The target is a probable addiction module antidote protein from Pseudomonadota: MGTDLFSAEDPEDRAAGLLALRTVAEAYGGMAAVAADAGISRESLYRALSPKGNPTLKTLLAVLKTVGMRLSVEPDRRVA

The starting design is a 73-residue minibinder: SDDWTLEFKVTEDKDGYPVVTIWAIKKDGNTITRYRLVIGFRPKGGAKLSPKMQKAYDEFEKDMKAVLERKKQ

The predicted pose of the binder on its target:
């Protein structure tokens, strides 16, 4: 079925997803508080969650754990 | 080291509710490995949210719906 795993990412989707994370971080207590509790530099977090940011997986997971969001992880069947 | 690239996609579920999906992608030569990190930006079912978190959720929903509408153009 048509999963679009090889399509170029839509920059608007990245910005929206990063906006979503920033919105949750602000509700948690602010970006500085999230960075402190996640154990990453504040500057790195601000850059990672900017509209054109490119967070590492480690940074993403640390943020999600800090703010208490749940996630599901499953392999993608498109492994070549 | 393990360098994973993240890709984001905004879609909607069967009820029209916006969902942000993130893929973690790793390339090893000619092989691409992907994991889907399905992130629900909704509270876990039945959970009570603080007023600040509820407002953040409402803002998220509004913003993502706008993204989805533009994709229909």
């Amino acid at each position: 079925m048509g999963t679009d795993l090889f399509s170029a990412e839509d920059p608007e989707d990245r910005a929206a997803g990063l906006l979503a994370l920033r919105t949750v971080a602000e509700a948690y207590g602010g970006m500085a508080a999230v960075a402190a509790d996640a154990g990453i530099s504040r500057e790195s977090l601000y850059r990672a969650l900017s509209p054109k940011g490119n967070p590492t997986l480690k940074t993403l997971l640390a943020v999600l754990k800090t703010v208490g969001m749940r996630l599901s992880v499953e392999p993608d069947r498109r492994v070549a | 080291s393990d360098d994973w690239t993240l890709e984001f996609k905004v879609t909607e579920d069967k009820d029209g509710y916006p969902v942000v999906t993130i893929w973690a992608i790793k390339k090893d030569g000619n092989t691409i490995t992907r994991y889907r990190l399905v992130i629900g930006f909704r509270p876990k079912g039945g959970a009570k949210l603080s007023p600040k978190m509820q407002k953040a959720y409402d803002e998220f929903e509004k913003d993502m719906k706008a993204v989805l509408e533009r994709k229909k153009q």

The site has a helical part and an extended part. The binder's first two strands lie against the target's helices, around Asp13 to Leu18 and around Leu57 and Leu60, while the binder's helix runs along the target from Glu12 to Ala27. The binder's third strand pairs with the extended part through backbone hydrogen bonds to target Ser72, Glu74 and Asp76.

All structures and binding outcomes here are computed, not measured. Each mutant is built on the best design so far, called the reference, and compared with it.

The first mutant of the binder, p.Arg36Leu, leaves predicted binding about the same. Arg36 sits in the third strand and pairs its backbone with target Glu74, whereas leucine only grazes target Ser72 to Glu74. Nearby, binder Tyr35 takes over from Leu37 against target Val73. The strand seems able to absorb this rearrangement, and the starting design remains the reference.

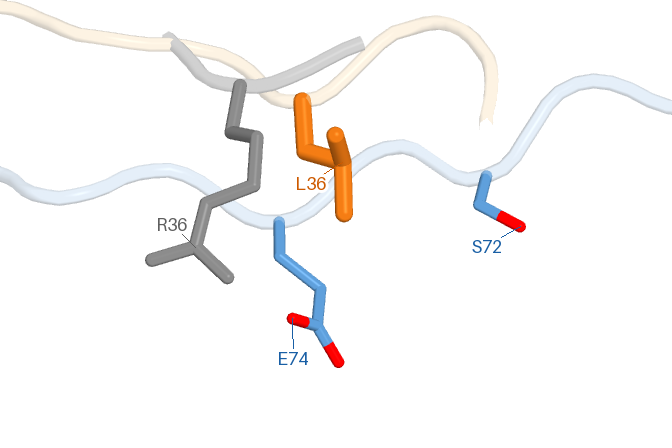
The binder's p.Arg36Leu beside target Ser72 and Glu74, with the old side chain in gray, the new one in orange and target residues in blue. Throughout, dashed lines are the polar contacts of just the one model drawn; some don't hold up in repeat predictions, and the text doesn't count them.

In the first strand, p.Phe8His has a strongly negative predicted effect. Phe8 rests against target Arg14, Gly17 and Leu18 and makes a backbone hydrogen bond to Glu9. With histidine, the binder cannot be placed reliably on the target. A smaller, more polar ring is probably a poor match for this largely nonpolar patch, so Phe8 stays.

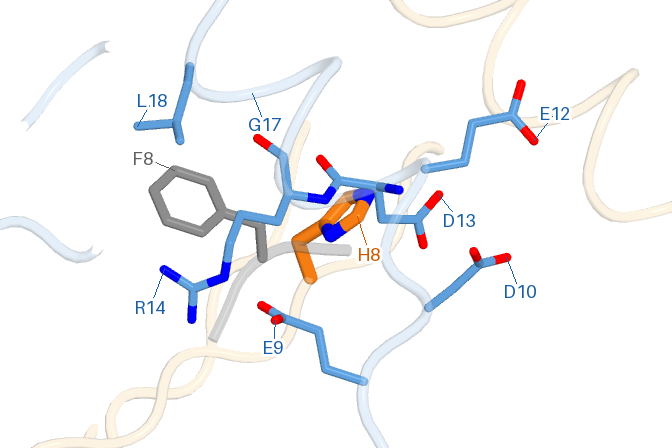
The p.Phe8His mutant laid onto the earlier design's pose, near target Glu9, Arg14, Gly17 and Leu18.

The predicted effect of p.Tyr35Asn, in the third strand, is neutral. Tyrosine leans on target Pro75, while asparagine only skims the stretch from Val73 to Asp76. Binder Asp63 also loses touch with target Leu19. The contact between ring and proline appears dispensable, but the mutation offers no gain and is set aside.

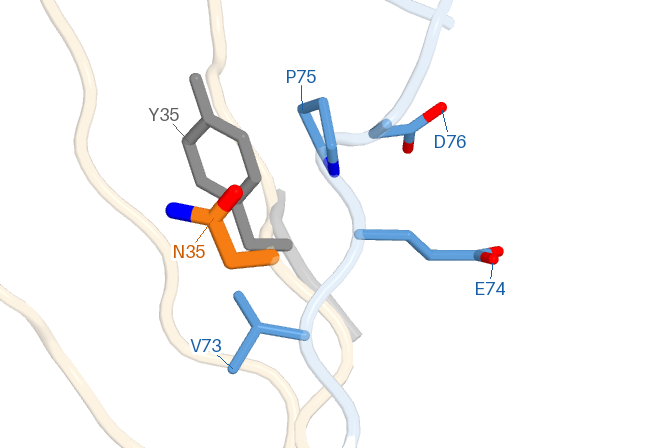
The p.Tyr35Asn site with target Val73, Glu74, Pro75 and Asp76.

Two residues along, p.Leu37Ile makes little difference to predicted binding. Leucine contacts target Val73; isoleucine contacts target Leu71 instead, and binder Tyr35 picks up Val73. This looks like an even trade of hydrophobic contacts, and the reference keeps its leucine.

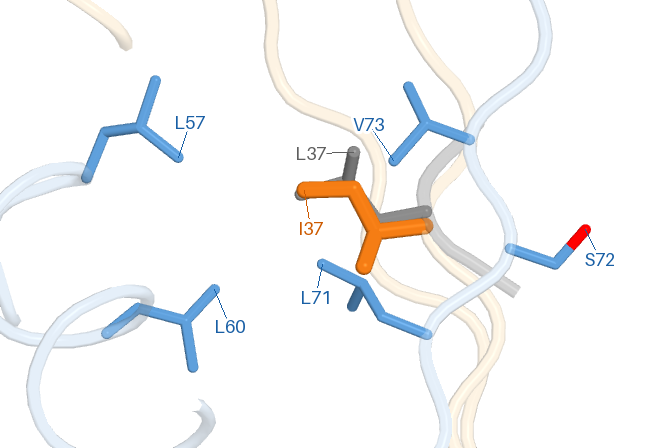
The p.Leu37Ile site among target Leu57, Leu60, Leu71, Ser72 and Val73.

In the loop after the third strand, p.Phe41Gly is predicted to stabilize the complex. Phe41 lies against target Ala20, Leu21 and Met69, and glycine keeps no lasting contact. Elsewhere, however, binder Leu37 meets target Leu71, binder Met53 meets target Tyr28, and binder Glu59 replaces Ala56 against target Thr23. Removing the bulky ring, or making the loop more flexible, may let the neighboring strand and helix settle better. Gly41 becomes part of the reference.

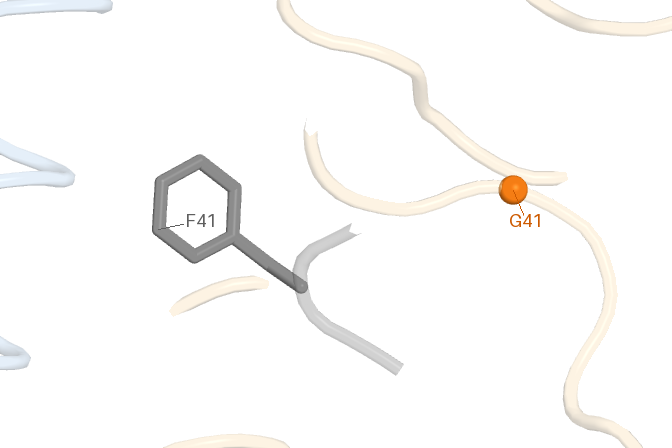
The p.Phe41Gly site, with the old binder laid onto the new pose.

With p.Val10Glu, predicted binding is much weaker. Val10, in the first strand, sits against target Asp13 and also forms a backbone hydrogen bond to it. The mutant yields no trustworthy model of the complex. A likely cause is that glutamate brings a negative charge right up to the aspartate, and the mutation is dropped.

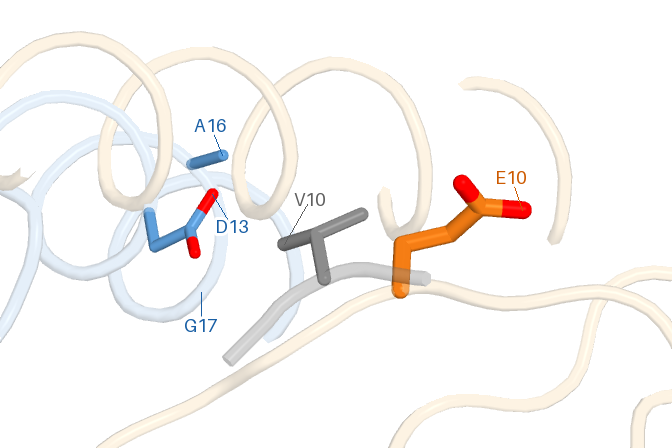
The p.Val10Glu mutant laid onto the earlier design's pose, beside target Asp13, Ala16 and Gly17.

On the same strand, p.Leu6Gly is predicted to destabilize the complex severely. Leu6 nestles among target Pro55, Thr56, Leu57 and Leu60, with a backbone hydrogen bond to Arg14. With glycine, the binder's position becomes uncertain. Glycine removes the hydrophobic side chain and is also a poor strand former, and either could contribute. Leu6 is retained.

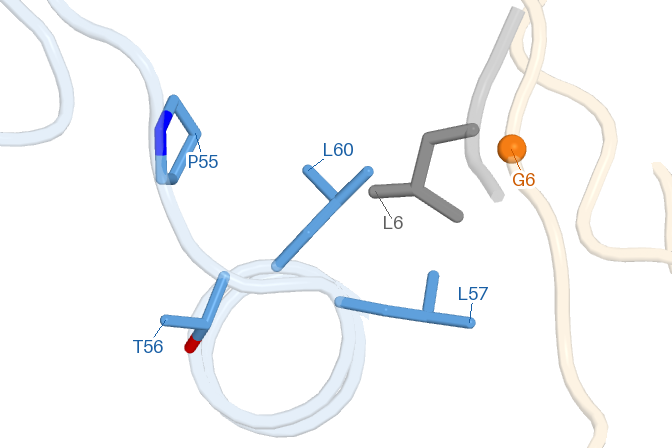
The p.Leu6Gly site with target Pro55, Thr56, Leu57 and Leu60.

In the binder's helix, p.Met53Leu leaves predicted binding essentially unchanged. Methionine touches target Tyr28, and leucine reaches both Ala27 and Tyr28. Binder Ile39 also gains contact with target Leu21 and Leu64. Leucine seems an adequate substitute of similar size, but the added contacts bring no clear advantage, so Met53 stays.

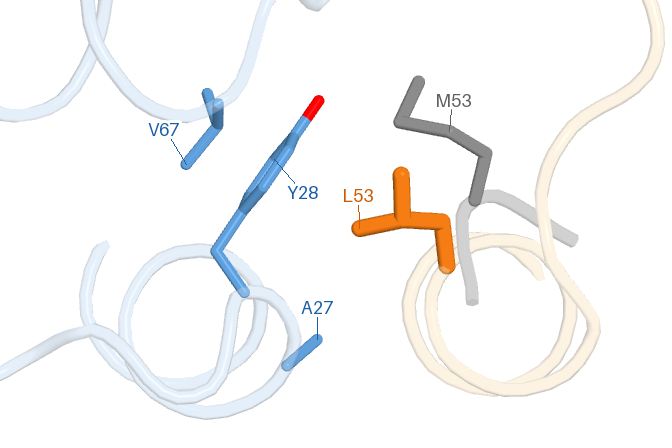
The p.Met53Leu site near target Ala27, Tyr28 and Val67.

Made on the reference that carries Gly41, p.Phe8His gives far weaker predicted binding. Here the phenylalanine contacts target Leu21 as well as Arg14, Gly17 and Leu18, and the histidine mutant again has no dependable placement. The altered loop apparently does nothing to relieve the need for the nonpolar ring, which is kept.

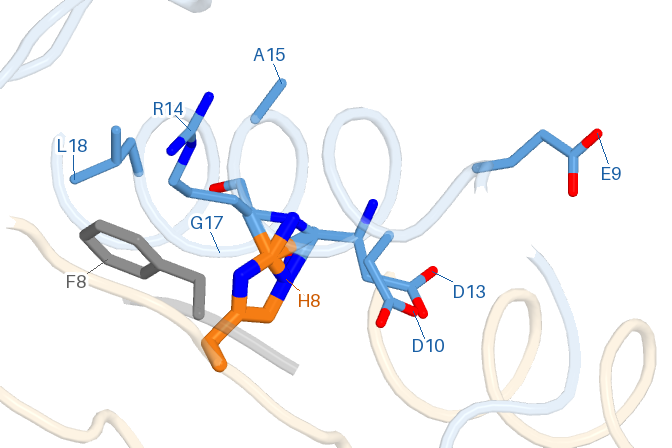
The p.Phe8His site with target residues including Glu9, Arg14, Gly17 and Leu18.

Just past the third strand, p.Gly40His has a positive predicted effect. Gly40 has no stable partner on the target. Histidine pairs its backbone with target Arg70, makes further hydrogen bonds to Arg70 and Ser72, and rests against Arg70 and Leu71. Farther away, binder Trp23 gains a hydrogen bond to target Asp76, and binder Ile39 and Tyr57 meet target Leu64 and Val24, respectively. Binder Phe8 and Val67 give up their respective contacts with target Gly17 and Ala16.

A ring that can both cover a surface and form hydrogen bonds plausibly suits this partly polar edge, helping to extend the strand pairing. His40 joins Gly41 in the reference.

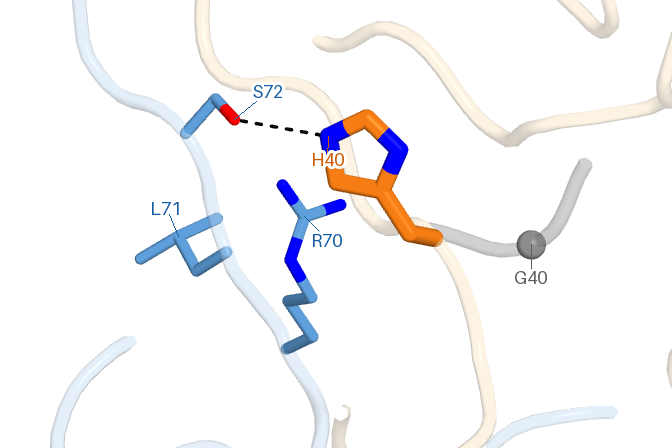
The p.Gly40His site alongside target Arg70, Leu71 and Ser72.

At that same position, p.His40Asn is predicted to destabilize the complex greatly. Asparagine still touches target Arg70, but the backbone pairing, the hydrogen bonds to Arg70 and Ser72, and the Leu71 contact all disappear. Polarity alone seems insufficient, which suggests that the ring's shape and reach matter. His40 is retained.

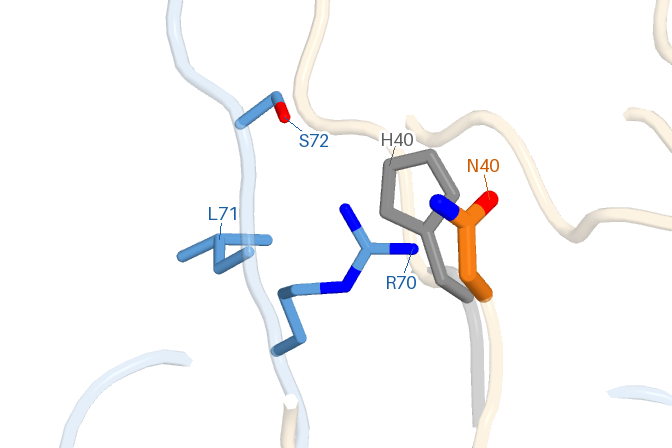
The p.His40Asn site with target Arg70, Leu71 and Ser72.

In the second strand, p.Ala24Ile makes predicted binding much weaker. Alanine touches target Leu57, and isoleucine touches both Leu57 and Leu60. Binder Ile39 gains target Leu71, while binder Trp23 loses its hydrogen bond to target Asp76. The larger, branched side chain may crowd a spot that a methyl group already fills, although the contacts alone do not establish that. Ala24 stays.

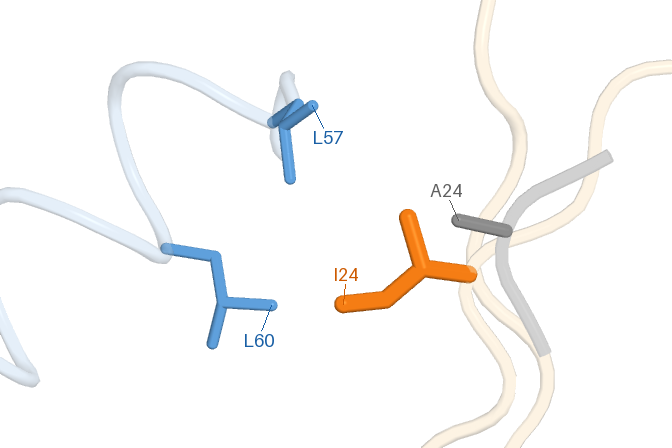
The p.Ala24Ile site facing target Leu57 and Leu60.

Back in the first strand, the predicted effect of p.Phe8Leu is strongly negative. In the current reference, Phe8 lies against target Arg14 and Leu18. Leucine contacts Asp13 and Arg14 and misses Leu18. Together with the histidine results, this suggests that the position needs both the size and the nonpolar character of phenylalanine, which remains in place.

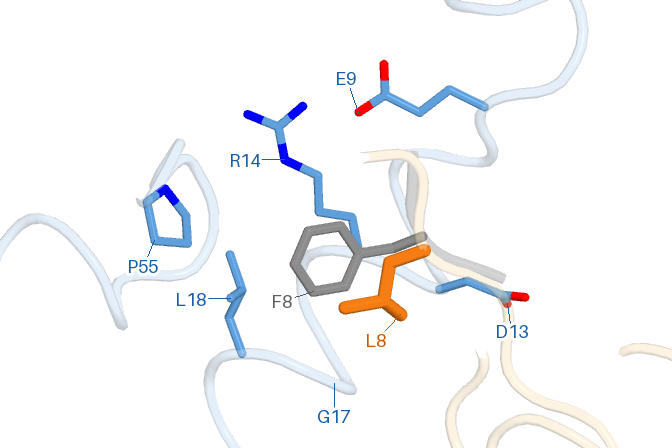
The p.Phe8Leu site with target residues including Asp13, Arg14 and Leu18.

The loop mutation p.Lys44Arg has no appreciable predicted effect. Lys44 touches target Arg70, putting two positive charges close together, and arginine loses that touch while keeping the like charge nearby. Binder Gly41 gains a backbone hydrogen bond to target Arg70, and binder Val20 meets target Gly17. Meanwhile, binder Met53 and Tyr57 part from target Tyr28 and Val24. The gains and losses may cancel, and Lys44 stays.

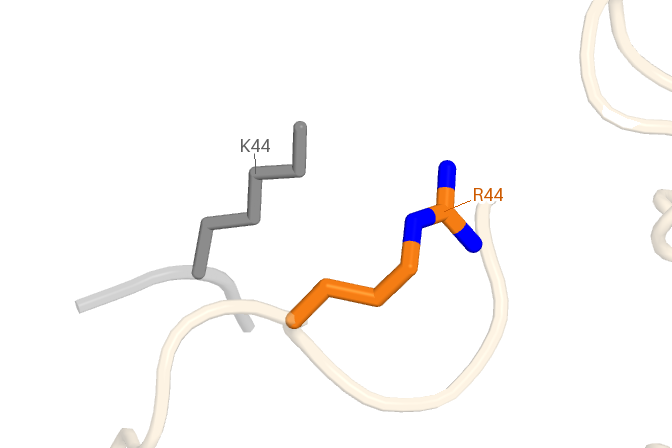
The p.Lys44Arg site, with the old binder laid onto the new pose.

With p.Arg36Tyr in the third strand, predicted binding is weaker. Both residues make the same backbone pairing with target Glu74, and binder Trp23 gains a contact with target Arg78, so the contacts do not explain the decline. Losing a positive charge near Glu74 is not a sufficient answer either, since leucine is tolerated here in the starting design. The reference keeps Arg36.

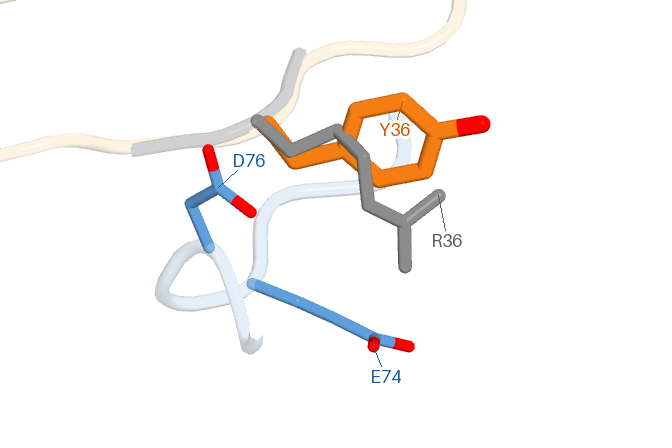
The p.Arg36Tyr site beside target Glu74 and Asp76.

In the binder's helix, p.Met64Leu gives stronger predicted binding. Methionine contacts target Ala16, while leucine spans Ala16 and Ala20, one helical turn apart. Binder Asp2 and Val20 also gain contacts with target Thr56 and Gly17, respectively. The small alanines offer a shallow nonpolar surface that leucine's forked tip may cover better than a flexible methionine does. The mutation is carried forward with His40 and Gly41.

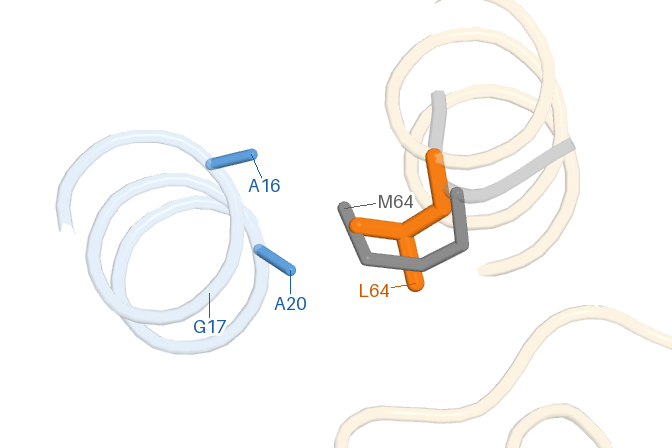
The p.Met64Leu site opposite target Ala16, Gly17 and Ala20.

On this updated reference, p.Phe8His is predicted to destabilize the complex sharply. Phe8 has its backbone hydrogen bond to target Glu9 and lies against Arg14 and Leu18, whereas histidine once more leaves the binding arrangement unresolved. The gains elsewhere do not appear to compensate for changing this ring, and the mutant is discarded.

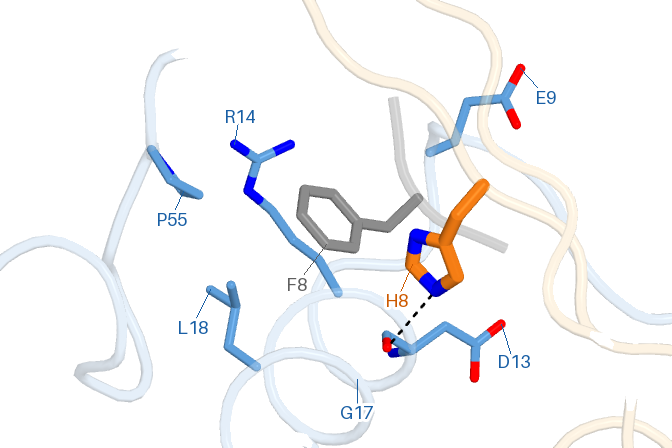
The p.Phe8His site near target Glu9, Asp13, Arg14, Gly17, Leu18 and Pro55.

The helix mutation p.Met53Val has a large negative predicted effect. Met53 rests on target Ala27 and Tyr28, but valine only brushes Ala27. At the helix's other end, binder Lys71 loses a salt bridge with target Asp10. Since leucine is tolerated at position 53, valine's shorter reach or lower preference for helices is a likelier cause than the loss of sulfur. Met53 is kept.

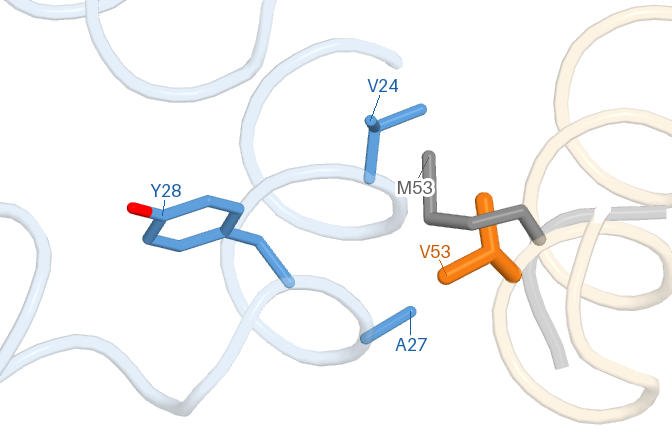
The p.Met53Val site with target Val24, Ala27 and Tyr28.

The best design overall is p.Gly40His/p.Phe41Gly/p.Met64Leu, whose predicted binding is much stronger than that of the starting design: SDDWTLEFKVTEDKDGYPVVTIWAIKKDGNTITRYRLVIHGRPKGGAKLSPKMQKAYDEFEKDLKAVLERKKQ

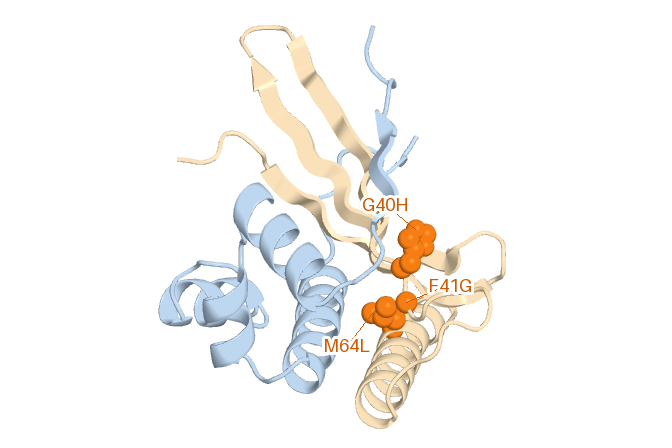
The whole final complex, with the target in pale blue, the binder in pale orange and the side chains that differ from the start as orange spheres.

Against this target, the predictions favor a binder whose first strand presents nonpolar side chains to the helical part of the site. That means Leu6 for target Pro55, Leu57 and Leu60, the full ring of Phe8 for target Arg14 and Leu18, and an uncharged Val10 beside target Asp13. In the second strand, they favor a small residue at position 24, facing target Leu57. On the binder's helix, they favor methionine or leucine at 53 to reach target Ala27 and Tyr28, and leucine at 64 across target Ala16 and Ala20.

Along the target's extended stretch, the favored arrangement is backbone pairing from Arg70 to Asp76, with binder His40 adding hydrogen bonds at one end and glycine preferred to phenylalanine at 41. Binder positions 35, 37 and 44 each accept the one substitution tried, while 36 accepts leucine but is predicted to bind more weakly with tyrosine. The changes the predictions most strongly discourage are glycine at 6, histidine or leucine at 8, a negative charge at 10, isoleucine's bulk at 24, asparagine at 40 and the short, branched valine at 53.